The target is the Minimal CRISPR polymerase domain-containing protein from an unclassified Flavobacterium.

Target sequence: MHNIYIRIDCDNVGDKIEFALYNDDPETAQKISDSIKINIKWLIDNMNQISKGKVLLIGSDDILFETNEEFFNIQKLENLRQEFFMKTNITLSIGVGISIIDALTNLNIAKISGKNRIILNRHSL

Starting nanobody, numbered sequentially along the chain: EVQLVESGGGLVQTGDSLRLSCAASGSSSIIRSMAWFRQAPGKQRELVARVYLLGSIKYADFAKVRFTISRDTAKQTVYLQMSSLRPEDTAVYYCAVDVGDVPYWGQGTQVTVSS

Here is the predicted structure of the unmutated complex.
Amino acid sequence: MHNIYIRIDCDNVGDKIEFALYNDDPETAQKISDSIKINIKWLIDNMNQISKGKVLLIGSDDILFETNEEFFNIQKLENLRQEFFMKTNITLSIGVGISIIDALTNLNIAKISGKNRIILNRHSL
Amino acid sequence: EVQLVESGGGLVQTGDSLRLSCAASGSSSIIRSMAWFRQAPGKQRELVARVYLLGSIKYADFAKVRFTISRDTAKQTVYLQMSSLRPEDTAVYYCAVDVGDVPYWGQGTQVTVSS
Repeated sequence: MHNIYIRIDCDNVGDKIEFALYNDDPETAQKISDSIKINIKWLIDNMNQISKGKVLLIGSDDILFETNEEFFNIQKLENLRQEFFMKTNITLSIGVGISIIDALTNLNIAKISGKNRIILNRHSL
Repeated sequence: EVQLVESGGGLVQTGDSLRLSCAASGSSSIIRSMAWFRQAPGKQRELVARVYLLGSIKYADFAKVRFTISRDTAKQTVYLQMSSLRPEDTAVYYCAVDVGDVPYWGQGTQVTVSS
């Protein structure tokens, strides 16, 4: 039984904040930033609830999570991705792998494939 | 909603090999894991081996050396390669799949190992 790694990144956060600032609306920019902070905490709490893993890295709009594959459930992760969008209007790109490098690579594939998706190691399945 | 089709059981002699197959169909939902269980007469059903979506494998202690679980992801099919079979391996072997947290079971296939 091996660990799996889940790398999660909020899509286009910088762009959304800059768009609000270019429209002379710093209040909306601040609301976006605050919403992300609150909902990253919500996301971490829910990831802990659906798996028995741990957070390895917490950024302002990204996380790296480690769990055992026995506790990993791709459908529950997809549900959290959709809920995060419903709460924030911000989509998530997610890479999943059997190593940190695989998770980072799959996150990059998610981003270049149009964002707003989960990519996992399909070459090993 | 998920249909499981098992095959490969039968009567064999001590020392023989058998390969069990189980194909899953009927649902577009992602299968989280596929497993083999067995139940001998008068005993509780026990895990033989399980393979997860990203390739992790769990074996029962009795199976670690002589049995190999594998899957064909494209066919949604799980296999159990059993080698050096012994009379104590005689049991009904069941395929099981987890869709999310919901288990689905096959009808079972009899494996009988004679002396």

All structures and effects below come from a structural model and, though plausible, have not been tested experimentally.

## Round 1: positions 52 and 101

Mutating the binder's Tyr52 to Lys and Asp101 to Asn was predicted to be very harmful. Tyr52, in CDR2, had lain against target Met1, Glu69 and Glu70, while Asp101, in CDR3, had formed a salt bridge with target Lys76. The variant could not be placed reliably, perhaps for want of the ring, the negative charge or both.

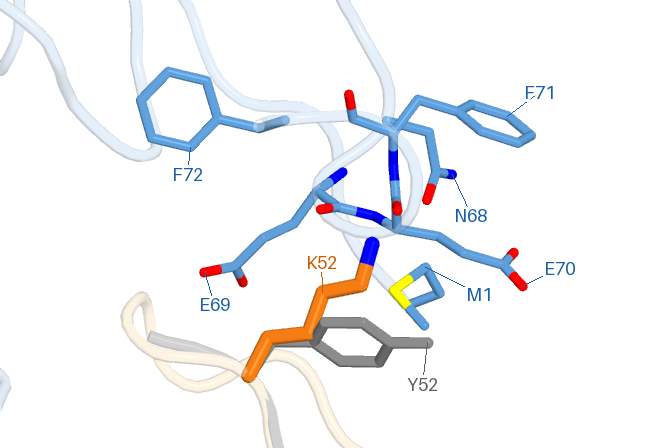
Tyr52 to Lys, overlaid on the parent's pose near target Met1, Glu69 and Glu70, with the old side chain gray, the new one orange and target residues blue. In every panel, a dashed line is a polar contact in that particular model; some don't hold up in repeat predictions, and the text doesn't count them.

## Round 2: positions 30, 32 and 54

With Ile30 to Thr, Arg32 to Asn and Leu54 to Thr, the nanobody was predicted to bind much worse. In CDR1, Ile30 had touched target Ile74, and Arg32 had hydrogen-bonded to the backbone of target Glu70 and Phe72. Leu54, in CDR2, had rested on target Ile4, Glu69 and Leu120. No clear binding arrangement emerged, possibly because the smaller, polar threonines covered hydrophobic surface poorly.

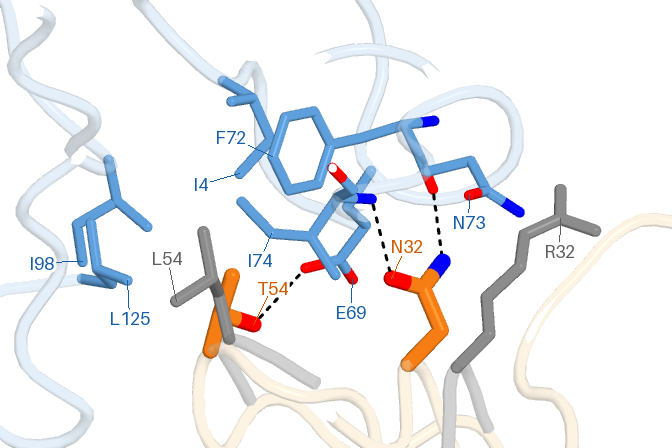
Leu54 to Thr and Arg32 to Asn, near target Ile4, Glu69, Phe72 and Ile74.

## Round 3: positions 55 and 101

Gly55 to Phe with Asp101 to Glu made binding far less likely, by the model. Gly55 had only grazed target His2 and Glu69, and the variant's position was uncertain. Since glutamate kept the charge that had paired with target Lys76, suspicion fell on position 55, where a ring may have distorted the loop.

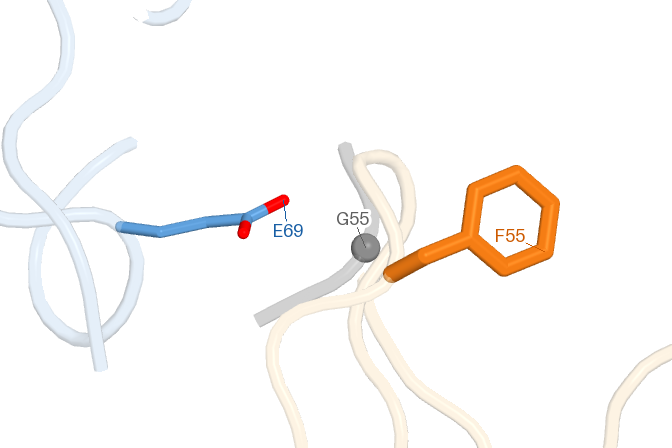
Gly55 to Phe, beside target Glu69.

## Round 4: positions 52 and 54

Tyr52 to Glu and Leu54 to Ile were together predicted to do great harm. The parent's packing around target Glu69 gave way to an unresolved interface. An acid at 52 might have been repelled by target Glu69 and Glu70, and isoleucine, which branches nearer the backbone than leucine, may have fitted poorly against target Ile4.

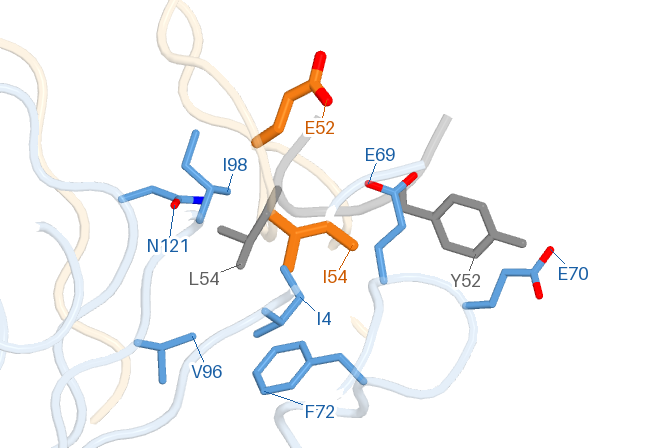
Leu54 to Ile and Tyr52 to Glu, near target Ile4, Glu69 and Glu70.

## Round 5: positions 54 and 56

The variant carrying Leu54 to Tyr and Ser56 to Thr was predicted to bind worse. Ser56 had sat against target Met1 and hydrogen-bonded to target His2 and Glu69. Threonine added a methyl group there, and tyrosine brought a hydroxyl toward the hydrophobic surface under position 54. Without a trustworthy pose, neither could be singled out.

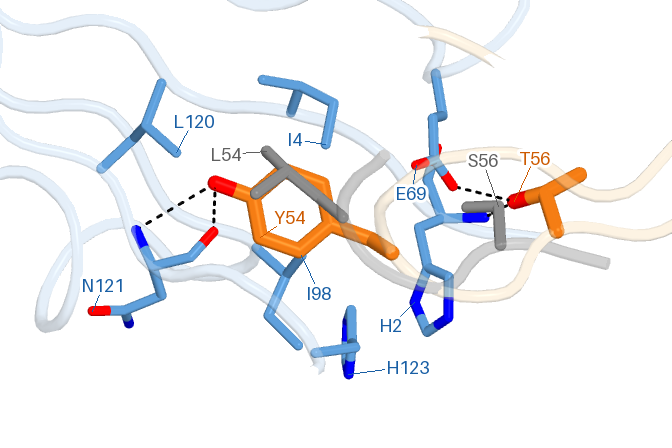
Leu54 to Tyr and Ser56 to Thr, near target His2, Ile4, Glu69 and Leu120.

## Round 6: positions 53, 54 and 56

Leu53 to Tyr, Leu54 to Phe and Ser56 to Gly were jointly predicted to be helpful, and this design became the parent. Phe54 kept leucine's contacts with target Ile4 and Glu69 and traded Leu120 for Phe72, Val96 and Ile98, suggesting that its ring filled the hydrophobic patch more fully.

Tyr53 stayed on target Leu120 and hydrogen-bonded to Asn121, giving up leucine's contact with Ile74 and backbone bond to Glu69. Gly56 retained only a backbone bond to target Glu69. The credit belonged to the three mutations as a set.

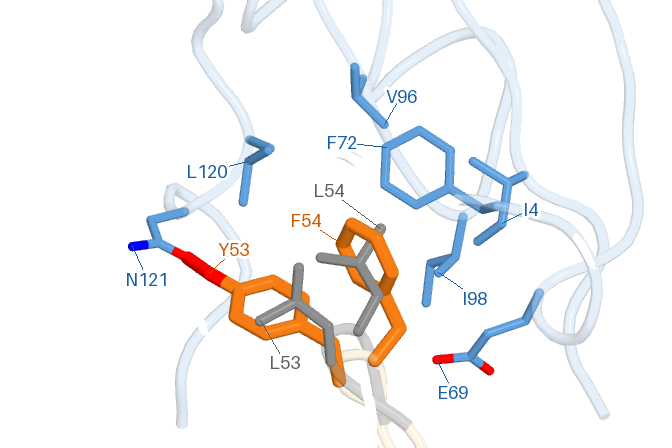
Leu54 to Phe and Leu53 to Tyr, with target Ile4, Phe72, Val96, Ile98, Leu120 and Asn121.

## Round 7: positions 53 and 100

After Tyr53 to Thr and Gly100 to Asn, predicted binding was much worse. Threonine was probably too short to reproduce tyrosine's contacts with target Leu120 and Asn121. Gly100, in CDR3, had just brushed target Asn73 and Gln75, and may have left little room for a side chain. The model found no convincing placement.

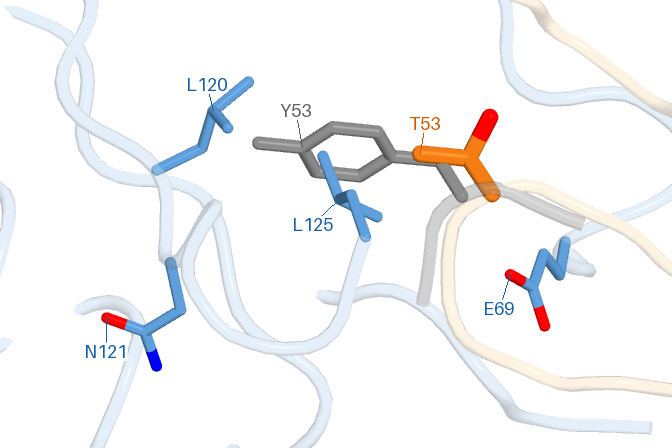
Tyr53 to Thr, near target Leu120 and Asn121.

## Round 8: positions 32, 53 and 55

The combination of Arg32 to Lys, Tyr53 to Gly and Gly55 to Asn was far less likely to bind, by the model. Lysine kept the charge but lacked the guanidinium group that had reached the backbone of target Glu70 and Phe72. The ring on target Leu120 was removed, and Gly55, then backbone-bonded to target Glu69, acquired a side chain. Any of these could have explained the ill-defined complex.

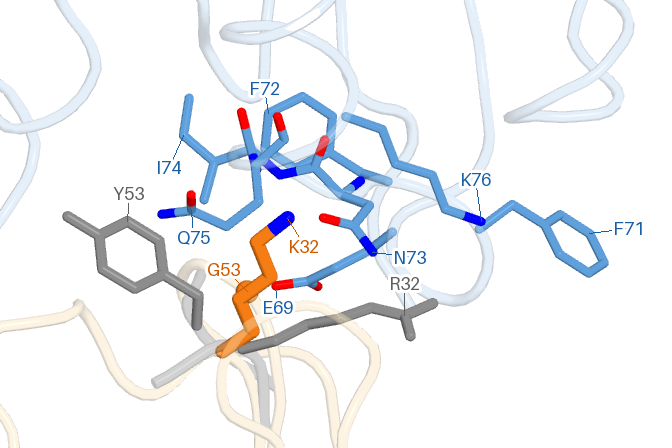
Arg32 to Lys and Tyr53 to Gly, overlaid on the parent's pose near target Glu69, Phe72 and Ile74.

## Round 9: positions 32 and 55

Arg32 to Trp and Gly55 to Tyr were predicted to be strongly harmful. Both put large rings where the parent had hydrogen-bonded to the target's Glu69 to Phe72 stretch. Crowding was a plausible cause, although the variant's pose was too uncertain to show it.

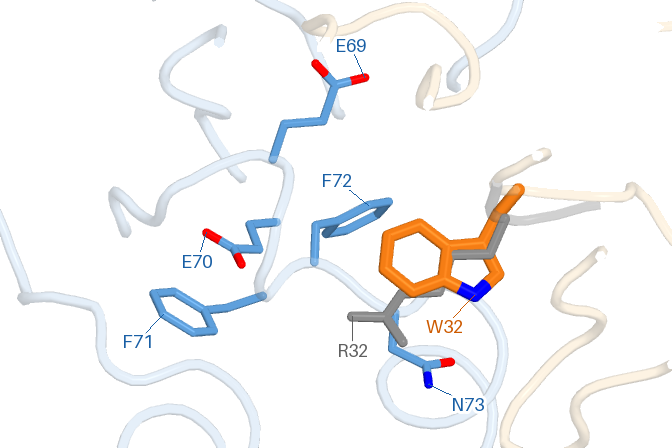
Arg32 to Trp, overlaid on the parent's pose near target Glu70 and Phe72.

## Round 10: positions 32 and 101

With Arg32 to Asn and Asp101 to Glu, the design was predicted to bind better and took over as the parent. Where arginine had reached the backbone of target Glu70 and Phe72, the shorter Asn32 lay on target Asn73 and hydrogen-bonded to the backbone of Ile74. Glu101 merely touched target Lys76, losing aspartate's salt bridge and its bond to Asn73.

Binder Gly100 gained a backbone bond to target Asn73, while Phe54 stopped packing against target Glu69. Both mutations had appeared in unfavorable combinations, in rounds 2 and 3, a reminder that a group's outcome need not describe each member.

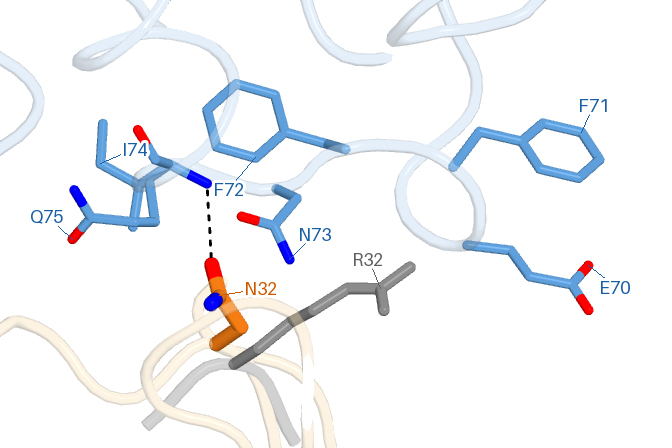
Arg32 to Asn, with target Glu70, Phe72, Asn73 and Ile74.

## Round 11: positions 30, 32 and 57

Predicted binding became far worse with Ile30 to Tyr, Asn32 to Gly and Ile57 to Pro. Ile30 had packed on target Ile74 and Leu120, where tyrosine may have been too bulky, and glycine removed the amide beside target Asn73. Ile57 had hardly met target Met1, but proline could have strained CDR2. No dependable pose remained.

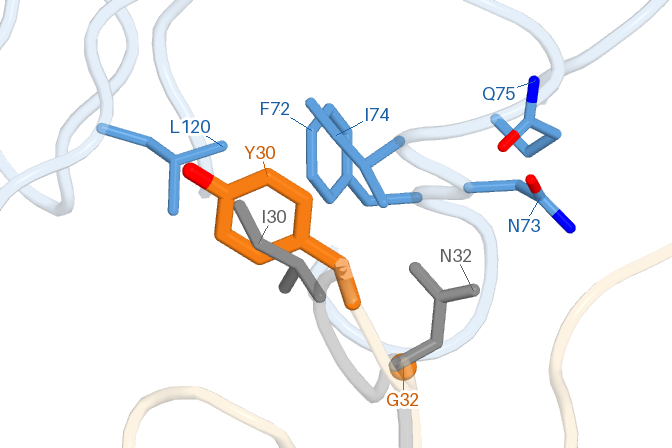
Ile30 to Tyr and Asn32 to Gly, near target Asn73, Ile74 and Leu120.

## Round 12: positions 53, 54 and 100

Tyr53 to Val, Phe54 to Tyr and Gly100 to Met were predicted to be very harmful. Val53 left target Leu120 for Phe72 and Arg122. Tyr54 stayed on target Ile4, Val96 and Ile98, lost Phe72 and added hydrogen bonds to His2 and Asn121. Met100 touched target Gln75 in place of glycine's backbone bond to Asn73.

Elsewhere, binder Thr73 met target Ser124, and Glu101 formed a salt bridge with target Lys76. These contacts did not readily explain so large a setback.

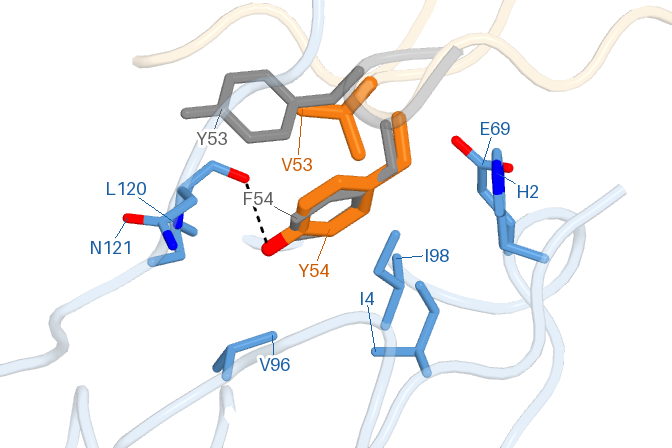
Phe54 to Tyr and Tyr53 to Val, with target His2, Ile4, Val96, Ile98, Leu120 and Asn121.

## Round 13: positions 29, 53 and 54

By the model, Ser29 to Ala, Tyr53 to Pro and Phe54 to Asp left the nanobody much less likely to bind. Ser29 had been marginal, at the edge of target Gln75. The loss of a defined pose more probably arose in CDR2, where proline constrained the backbone and aspartate brought a negative charge to the target's hydrophobic patch beside Glu69.

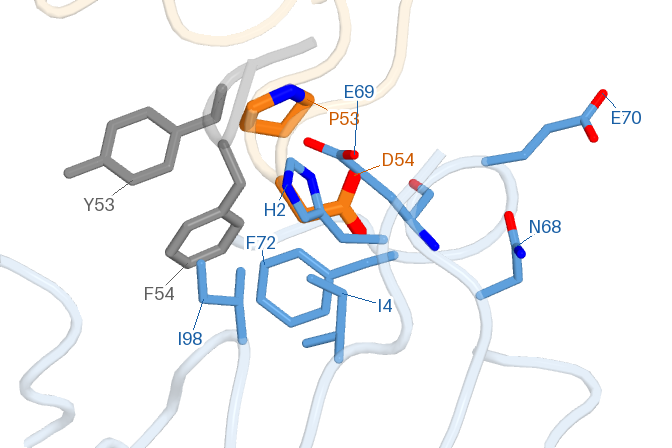
Phe54 to Asp and Tyr53 to Pro, overlaid on the parent's pose near target Ile4, Glu69, Phe72 and Ile98.

## Round 14: positions 53 and 54

Tyr53 to Asp with Phe54 to Leu was predicted to bind far worse, and the model could not settle on a placement. Leucine had been workable at 54 in the starting design, though it missed phenylalanine's contacts with target Phe72, Val96 and Ile98. A charged aspartate facing target Leu120 seemed the greater liability.

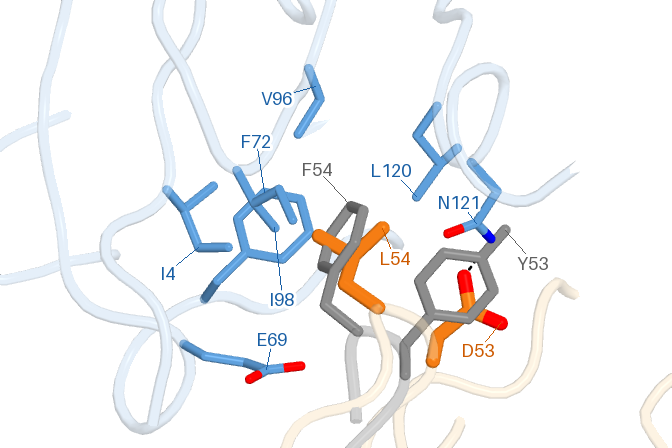
Phe54 to Leu and Tyr53 to Asp, near target Phe72, Val96, Ile98 and Leu120.

## Round 15: positions 53, 56 and 101

Tyr53 to Leu, Gly56 to Ser and Glu101 to Ser were together predicted to be harmless but no real help, so the parent was kept. Ser56 recovered its contacts with target Met1, His2 and Glu69. Leu53 exchanged packing on target Leu120 for a backbone bond to Glu69, and Ser101 made no lasting contact. At target Glu69, binder Phe54 regained its packing while Gly55 lost its backbone bond. Gains and losses may have cancelled.

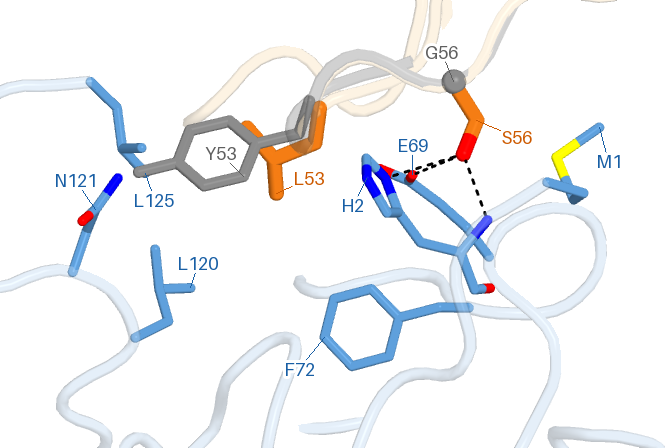
Gly56 to Ser and Tyr53 to Leu, with target Met1, His2, Glu69 and Leu120.

## Round 16: positions 56 and 99

Gly56 to Ser and Val99 to Ala gave better predicted binding, and both were carried forward in a new parent. Beyond glycine's backbone bond to target Glu69, Ser56 packed on Met1 and Glu69 and hydrogen-bonded to the His2 backbone and to Glu69. Ala99, like valine, scarcely reached target Gln75.

Binder Ile30 and Asn32 gained hydrogen bonds to target Gln75, and Tyr53 gained a backbone bond to target Glu69. Phe54 left target Phe72, and Gly55 and Gly100 lost their backbone bonds. Serine offered the more direct explanation, but the smaller alanine may have helped the loops settle.

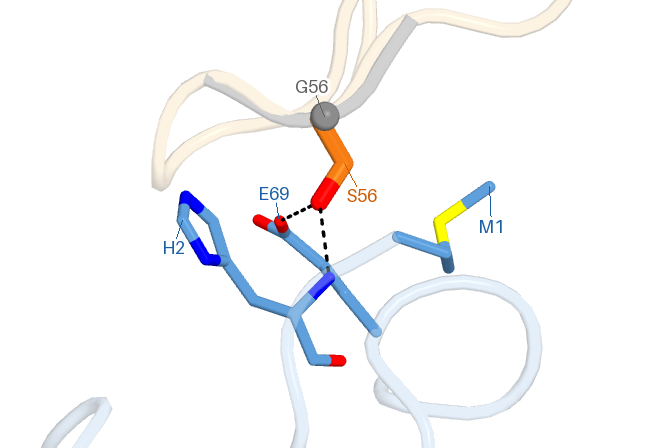
Gly56 to Ser, with target Met1, His2 and Glu69.

## Round 17: positions 52 and 55

Tyr52 to Ile with Gly55 to Asp was predicted to be severely harmful. Isoleucine lacked the flat ring that had covered target Met1, Glu69 and Glu70, and aspartate put an acid near Glu69 where glycine had made little contact. The variant had no well-supported pose.

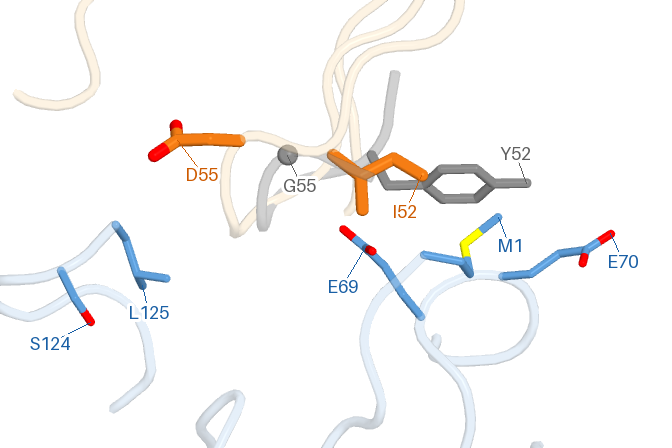
Tyr52 to Ile and Gly55 to Asp, near target Met1, Glu69 and Glu70.

## Round 18: positions 52, 54 and 55

With Tyr52 to Arg, Phe54 to Ile and Gly55 to Tyr, binding was much less likely, by the model, and the interface was undefined. Arginine's charge might have suited target Glu69 and Glu70, but it evidently did not rescue the combination. Isoleucine probably could not match phenylalanine's spread over target Ile4, Val96, Gly97, Ile98 and Leu120, and Gly55 was again made bulky.

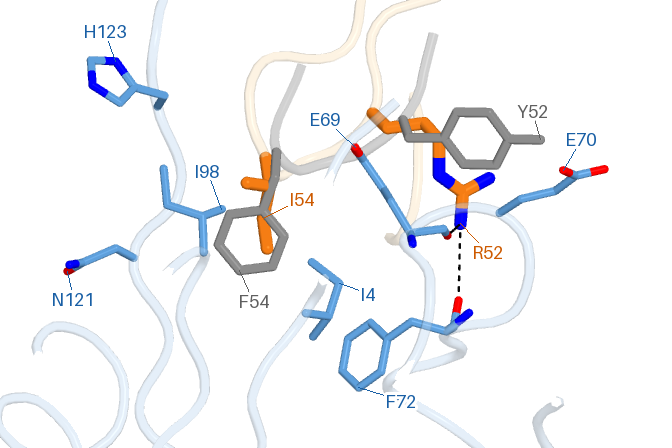
Phe54 to Ile and Tyr52 to Arg, near target Ile4, Glu69, Glu70 and Ile98.

## The resulting design and the target's preferences

The best design came from round 16 and was predicted to bind far better than the start, with moderate confidence in its interface. It carried Arg32 to Asn, Leu53 to Tyr, Leu54 to Phe, Val99 to Ala and Asp101 to Glu, with Ser56 restored.

Final sequence: EVQLVESGGGLVQTGDSLRLSCAASGSSSIINSMAWFRQAPGKQRELVARVYYFGSIKYADFAKVRFTISRDTAKQTVYLQMSSLRPEDTAVYYCAVDAGEVPYWGQGTQVTVSS

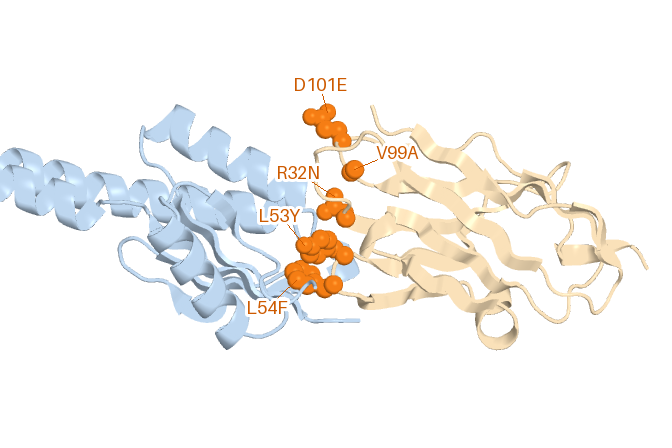
The whole final complex, with the target pale blue, the binder pale orange and side chains that differ from the start as orange spheres.

The predictions favored an interface carried by CDR2, whose backbone hydrogen-bonded to target Glu69. They favored Phe54 on the hydrophobic patch around target Ile4, Val96 and Ile98, Tyr52 over Met1, Glu69 and Glu70, and a small hydroxyl-bearing Ser56 beside His2. Position 53 suited a sizeable side chain, with tyrosine reaching target Leu120 and Asn121 and leucine tolerated.

In CDR1, the model favored hydrophobic Ile30 on target Ile74 and Leu120, and the short amide of Asn32 along Asn73 to Gln75. Binder Lys58, never mutated, formed a salt bridge with target Glu70, whereas the bridge from position 101 appeared dispensable.

The predictions disfavored replacing Tyr52, adding side chains at Gly55 or Gly100, placing small or acidic residues at 53, and using polar or beta-branched residues at 54. Because every mutation was tested alongside others, these preferences remained inferences from recurring patterns.